The target is a DUF2218 domain-containing protein from Corynebacterium: MYGVSMSETVTSTARVRLSSPGRCGKRLAAHFAQTIDATWDSDGSKGLFKFPDATCDVIGTDGVLMFSVEGPRDGVEEAERQVATRLIHIANEDDVVVEWLRGGETVARFSRDSA

The starting binder is a 123-residue nanobody: EVQLLESGGGLVQPGGSLRLSCAASGFTFSEANMSWVRQAPGKGPEWVSGIIGVWDDTYYADSVKGRFTISRDNSKNTLYLQMNSLRAEDTAVYYCARKRSLFGFFTTGFDYRGQGTLVTVSS

The predicted pose of the binder on its target:
């Protein structure tokens, strides 16, 4: 039934400024690999985390990790939380904020005080 | 239906300039991750430049940094590549490509690509 968003595929994106994006990406993948198919390609600064109900693509650039999470809404919302909270922990920096956008709108925001 | 149509290629002398265009339709252009990939005669494809649509972040291969500029006009659903200080080694067919995922953003892979436009840099 059109308009029921619980089963629709959605995509959320985040761009996170970090002092060591490659280190953070590698450590994120290592953490998630304990429970899901999660990989990090250090040469390419990229990763793929396959959650049960969402897939998270990651790339690192100078000073930035970028994320895209795609899947059913509930799965995406759970992946948003797991990725953001673990990243904030790994980065251990006071000013790290993970803001998830969907359709150009903020749908969730995590920081050290709120995570 | 996703469509990508490149134009603006041609013959140019070394040191010259060209601006390539890619007219896009069939998807939300402003959120798309887009790239230019080129293929020189007898060689494999080479990633040239890309733009992350959500944030307008731009990226370049080392071989073109400082000479090429990627940009887009969301009101026209058009991606551009401004190519300055052209060299013989820039001779190639240039393809506009849409990237499905961030994982493959810096690769020559794509979910959709145009037919290409030929750039020849020769005296």
């Amino acid at each position: 039934m059109y308009g029921v968003s619980m089963s629709e595929t959605v995509t959320s994106t985040a761009r996170v400024r970090l002092s060591s994006p490659g280190r953070c990406g590698k450590r994120l993948a290592a953490h998630f690999a304990q429970t899901i198919d999660a990989t990090w390609d250090s040469d390419g600064s990229k990763g793929l985390f396959k959650f049960p109900d969402a897939t998270c693509d990651v790339i690192g650039t100078d000073g930035v990790l970028m994320f895209s999470v795609e899947g059913p809404r509930d799965g995406v919302e759970e992946a948003e939380r797991q990725v953001a909270t673990r990243l904030i922990h790994i980065a251990n920096e006071d000013d790290v904020v993970v803001e998830w956008l969907r359709g150009g709108e903020t749908v969730a925001r995590f920081s050290r005080d709120s995570a | 239906e996703v469509q990508l149509l490149e134009s603006g290629g041609g013959l140019v002398q070394p040191g010259g300039s060209l601006r390539l265009s890619c007219a896009a339709s069939g998807f939300t252009f402003s959120e798309a991750n887009m790239s230019w990939v080129r293929q020189a005669p007898g060689k494999g494809p080479e990633w040239v430049s890309g733009i992350i649509g959500v944030w307008d972040d731009t990226y370049y291969a080392d071989s073109v940094k400082g000479r090429f500029t990627i940009s887009r006009d969301n009101s026209k659903n058009t991606l551009y590549l401004q190519m300055n200080s052209l060299r013989a080694e820039d001779t190639a067919v240039y393809y506009c490509a849409r990237k499905r995922s961030l994982f493959g953003f810096f690769t020559t892979g794509f979910d959709y690509r145009g037919q290409g436009t030929l750039v020849t840099v020769s005296s």

The site lies mostly on the target's strands. The nanobody's CDR2 loop covers target T13, A14, R15 and M66, while CDR3 reaches across target I59 and T61 to K46, G47 and L48. Numbering is sequential along each chain.

All structures and binding effects here are computed predictions, not experimental findings. Each round starts from the best design so far, and only improvements carry forward.

Round 1 tries F103K in CDR3, where the phenylalanine rests on target K46, G47 and L48. Is predicted binding stronger or weaker?

Result: Much weaker. No reliable pose emerges. Lysine gives up the flat ring and may be repelled by target K46.

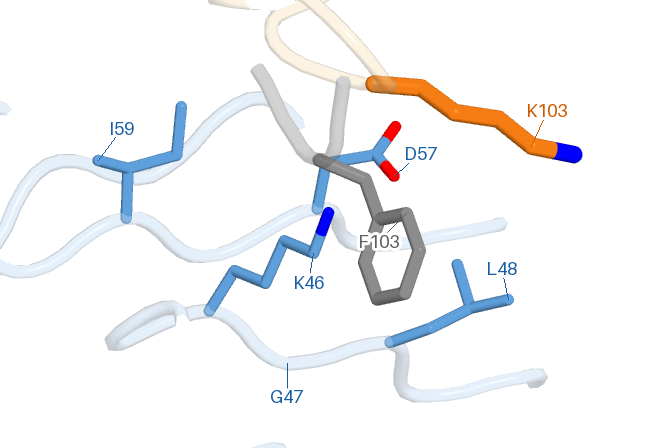
F103K beside target K46, G47 and L48, with the old side chain gray, the new one orange and target residues blue. Here and below, any dashes link polar atoms that lie close in one sampled model; a bond that most other predictions lack is treated as absent in the text.

Round 2 adds a hydroxyl to a CDR3 ring touching target T61. Is the nanobody expected to bind better with F106Y?

Result: No, far worse. Its placement becomes uncertain, perhaps because this spot cannot accommodate a polar group.

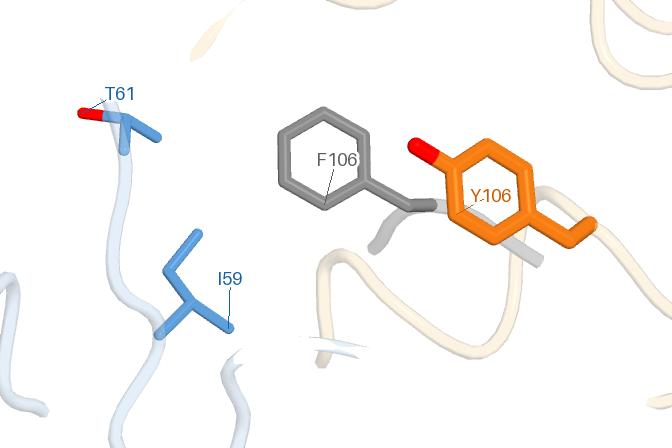
F106Y laid onto the earlier pose, near target I59 and T61.

Round 3 changes a CDR2 isoleucine lying against target M66. What does I52P do to modelled binding?

Result: Impairs it severely. The complex is no longer well defined. Proline restricts the backbone and may distort the loop.

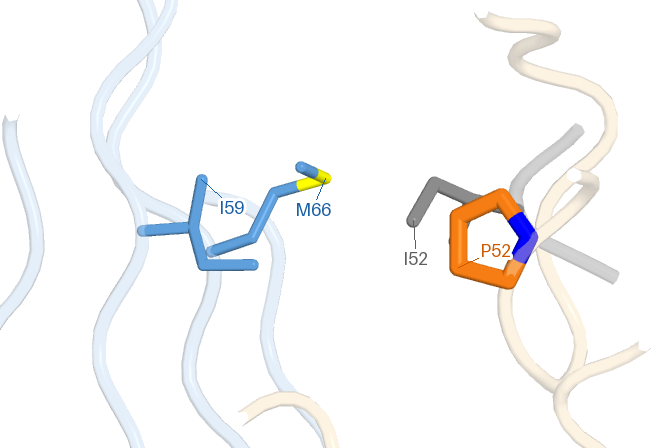
I52P near target I59 and M66.

Round 4 is W55I/R100H. Binder W55 covers target T13, A14, R15 and M66, while binder R100 grazes target E70. Is predicted binding stronger or weaker?

Result: Much weaker, with no dependable pose. Losing the broad ring is a plausible cause, but either swap could be responsible.

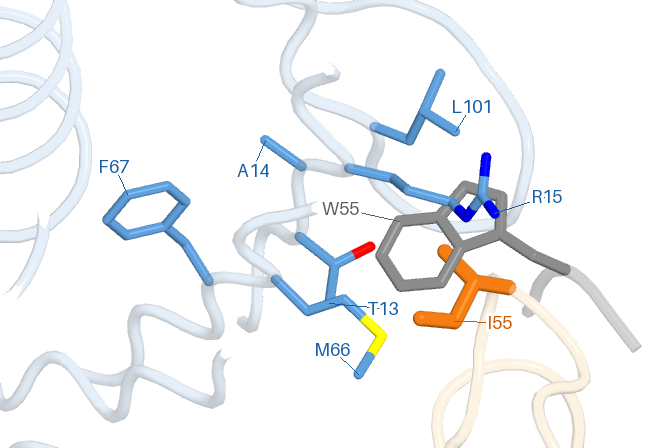
W55I among target T13, A14, R15 and M66.

Round 5 is L102F/F106A. Binder L102 nestles among target I59, M66, F67 and S68, and binder F106 meets target T61. Is binding expected to improve?

Result: No, it is far worse. No clear binding mode remains. Crowding at 102, lost packing at 106, or both could explain it.

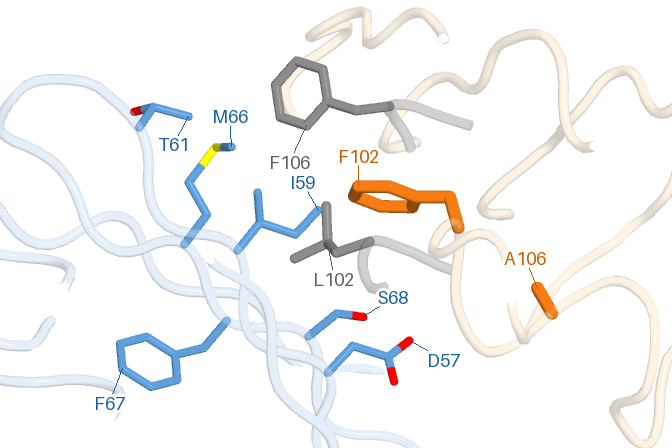
L102F/F106A near target I59, T61, M66 and S68.

Round 6 puts a smaller ring on the patch of target T13, A14, R15 and M66. What does W55F do to computed binding?

Result: Improves it, and the swap stays. Binder F55 keeps target T13, A14 and R15 and trades M66 for L101, while binder D57 picks up target M66. The compact ring may simply fit better.

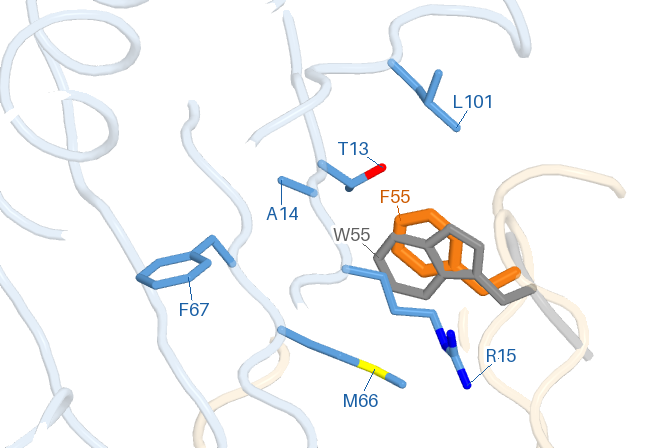
W55F among target T13, A14, R15, M66 and L101.

Round 7 is Y59N/L102I. Binder Y59 touches target T61, and binder L102 sits on target I59, M66, F67 and S68. Stronger or weaker predicted binding?

Result: Much weaker, and the pose is uncertain. Isoleucine branches closer to the backbone than leucine and may fit poorly, though Y59N could also contribute.

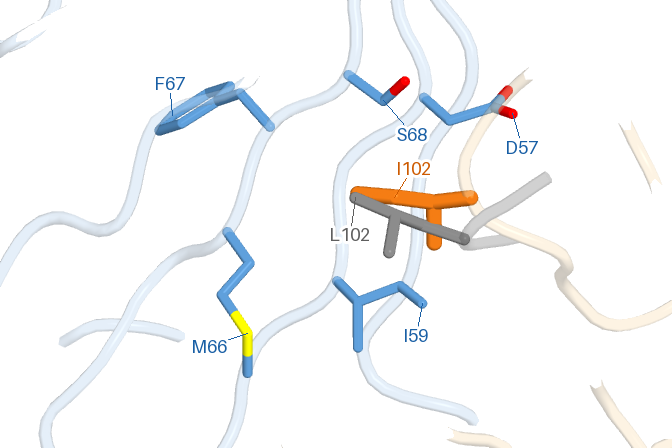
L102I near target I59, M66, F67 and S68.

Round 8 replaces the ring on target T61 with an amide. Is the nanobody predicted to bind better with F106Q?

Result: No, far worse. No convincing complex forms. Together with F106Y, this suggests the position needs a wholly nonpolar side chain.

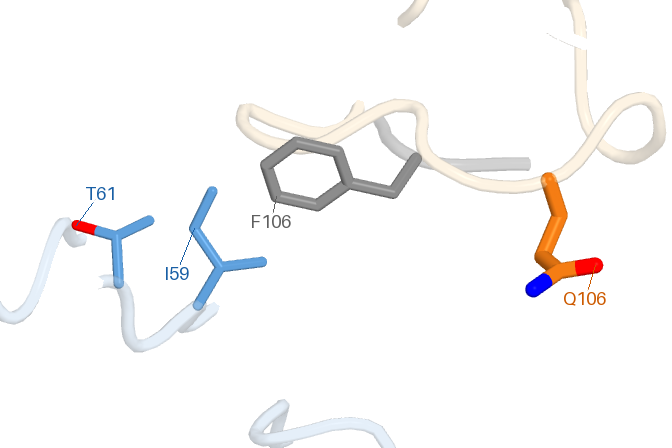
F106Q laid onto the earlier pose, near target I59 and T61.

Round 9 is F103Y/G104L. Binder F103 now touches target K46, G47, L48 and D57, while binder G104 has no consistent contact. What happens to modelled binding?

Result: It improves, and both swaps stay. Y103 keeps the same partners, and L104 gains no steady one. Binder S101 now hydrogen-bonds to target D57, and binder F105 settles against target I59. The pair may help position CDR3, but neither swap can take sole credit.

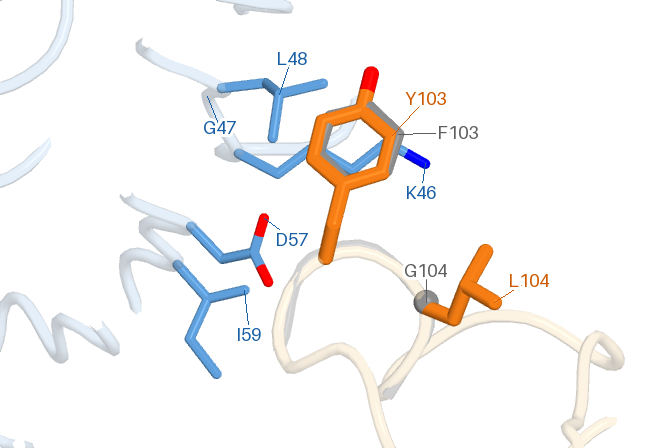
F103Y/G104L beside target K46, G47, L48 and D57.

Round 10 lengthens binder D57, which touches target M66 and forms a salt bridge with target R15. Is predicted binding stronger or weaker with D57E?

Result: Neither; about equal, so aspartate stays. E57 keeps the bridge, and binder Y59 takes over the contact with target M66. Charge seems to matter more than length here.

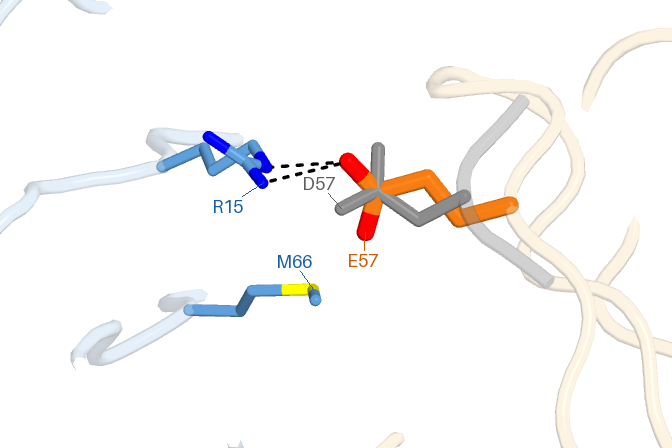
Binder D57E beside target R15 and M66.

Round 11 is E31R/Y103E. Binder E31, in CDR1, brushes target loop residues G103 and G104. Binder Y103 lies on target K46, G47, L48 and D57. Is binding expected to improve?

Result: No, it is far worse, without a trustworthy pose. Glutamate removes the ring and may repel target D57, although E31R could share the blame.

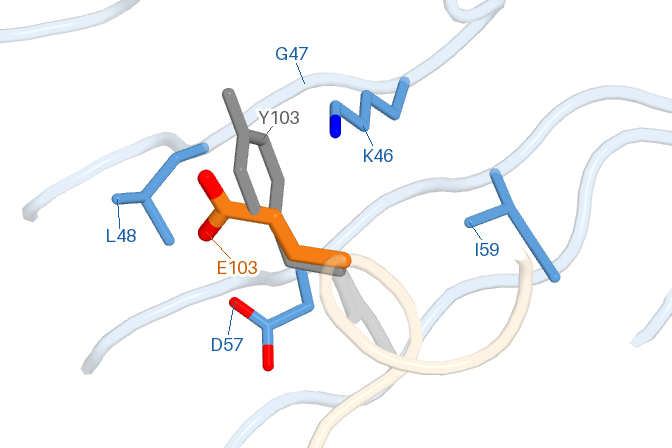
Y103E laid onto the earlier pose, near target K46, L48 and D57.

Round 12 returns to the leucine among target I59, M66, F67 and S68. What does L102T do to computed binding?

Result: Impairs it badly. The nanobody finds no definite placement. Threonine is probably too short and polar for this largely hydrophobic patch.

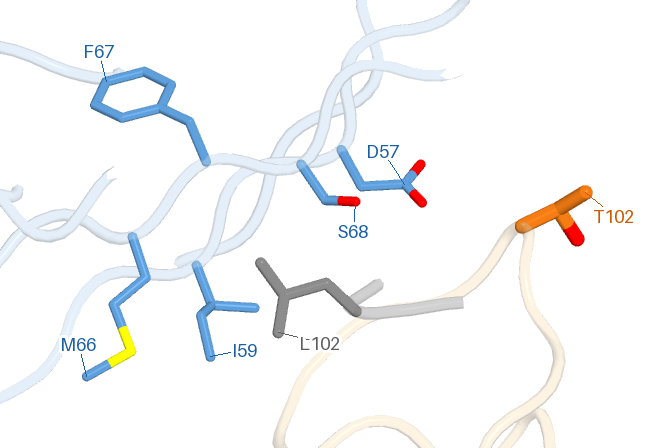
L102T laid onto the earlier pose, near target I59, M66, F67 and S68.

Round 13 removes the ring touching target T13, A14, R15 and L101. Is predicted binding stronger or weaker with F55L?

Result: Much weaker. L55 reaches only target R15 and M66, and binder D57 loses target M66. Hydrophobicity alone seems insufficient, and this surface probably favors a flat aromatic face.

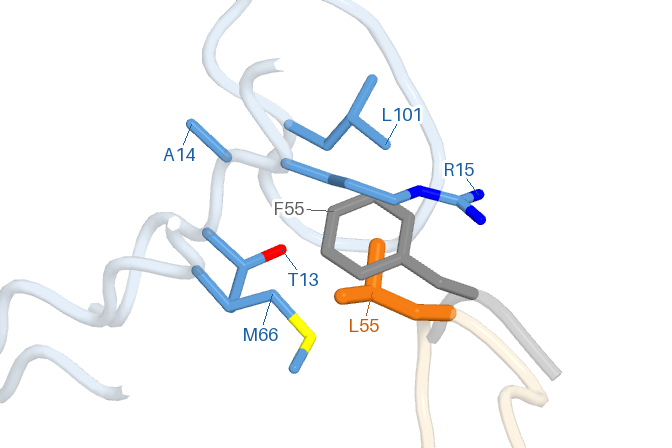
F55L among target T13, A14, R15, M66 and L101.

Round 14 changes the CDR2 tyrosine resting on target T61. Is the nanobody expected to bind better with Y59I?

Result: No, about the same, so tyrosine stays. The isoleucine still meets target T61, while binder F55 shifts from target L101 to M66. A ring appears unnecessary at binder position 59.

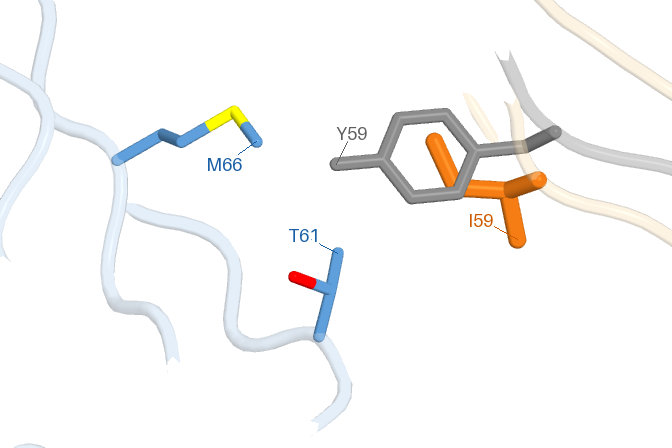
Y59I beside target T61 and M66.

Round 15 replaces the CDR3 serine that hydrogen-bonds to target D57. What does S101R do to modelled binding?

Result: Improves it, giving a new best design so far. R101 forms a salt bridge with target D57, which also gains packing from binder L102 and a backbone hydrogen bond with binder Y103. The charge pair probably anchors the loop.

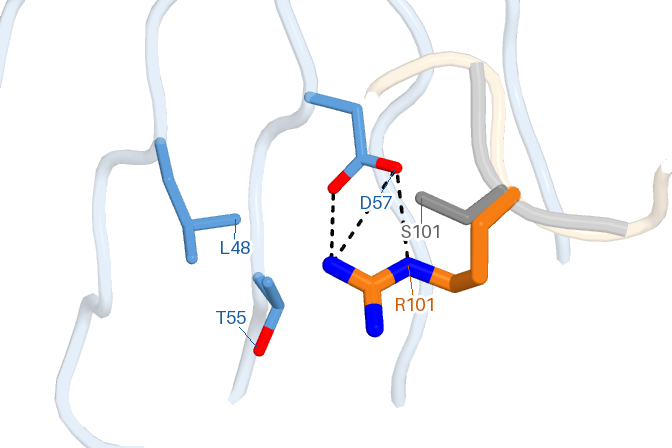
S101R near target L48, T55 and D57.

Round 16 is Y103H. The tyrosine covers target K46, G47, L48 and D57, with a backbone hydrogen bond to that aspartate. Stronger or weaker predicted binding?

Result: Much weaker, leaving the pose unresolved. Histidine's smaller, more polar ring likely cannot pack as phenylalanine and tyrosine do.

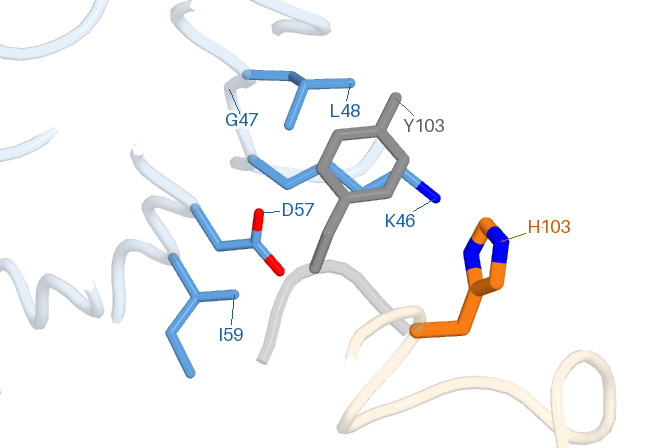
Y103H laid onto the earlier pose, near target K46, G47, L48 and D57.

Round 17 keeps the positive charge on the residue paired with target D57. Is the nanobody predicted to bind better with R101K?

Result: No, far worse. K101 pairs with target E70 instead. The partner seems to matter, and arginine's forked tip may hold target D57 in a way that lysine's amine does not.

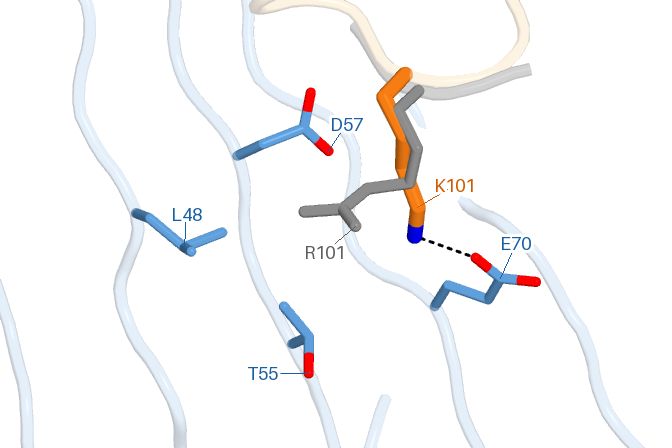
R101K near target T55, D57 and E70.

The best design overall carries W55F/S101R/F103Y/G104L and is predicted to bind far better than the start, with a confidently modelled interface: EVQLLESGGGLVQPGGSLRLSCAASGFTFSEANMSWVRQAPGKGPEWVSGIIGVFDDTYYADSVKGRFTISRDNSKNTLYLQMNSLRAEDTAVYYCARKRRLYLFFTTGFDYRGQGTLVTVSS

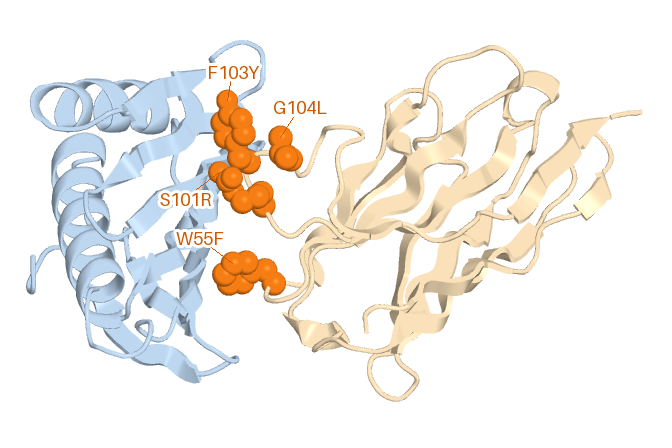
The final complex, with the target pale blue, the binder pale orange and side chains that differ from the start as orange spheres.

So what does this target want? In CDR3, the predictions favor closely fitted packing beside a charged anchor. That means leucine at binder 102 against target I59 and M66, tyrosine or phenylalanine at binder 103 over target K46 to L48, and phenylalanine at binder 106 by target T61. Tyrosine's gain at 103 is seen only alongside leucine at 104. The anchor is binder R101 paired with target D57, and binder R100 adds a bridge to target E70.

In CDR2, the predictions favor an aromatic ring at binder 55, with phenylalanine ahead of tyrosine. There is more freedom nearby: either acid at binder 57 pairs with target R15, and tyrosine or isoleucine serves at binder 59.

The binder swaps they disfavor are proline at 52, leucine at 55, lysine at 101, threonine at 102, lysine or histidine at 103, and polar groups at 106. Even a swap that preserves charge or hydrophobicity can sharply weaken predicted binding, so shape deserves as much attention as chemistry.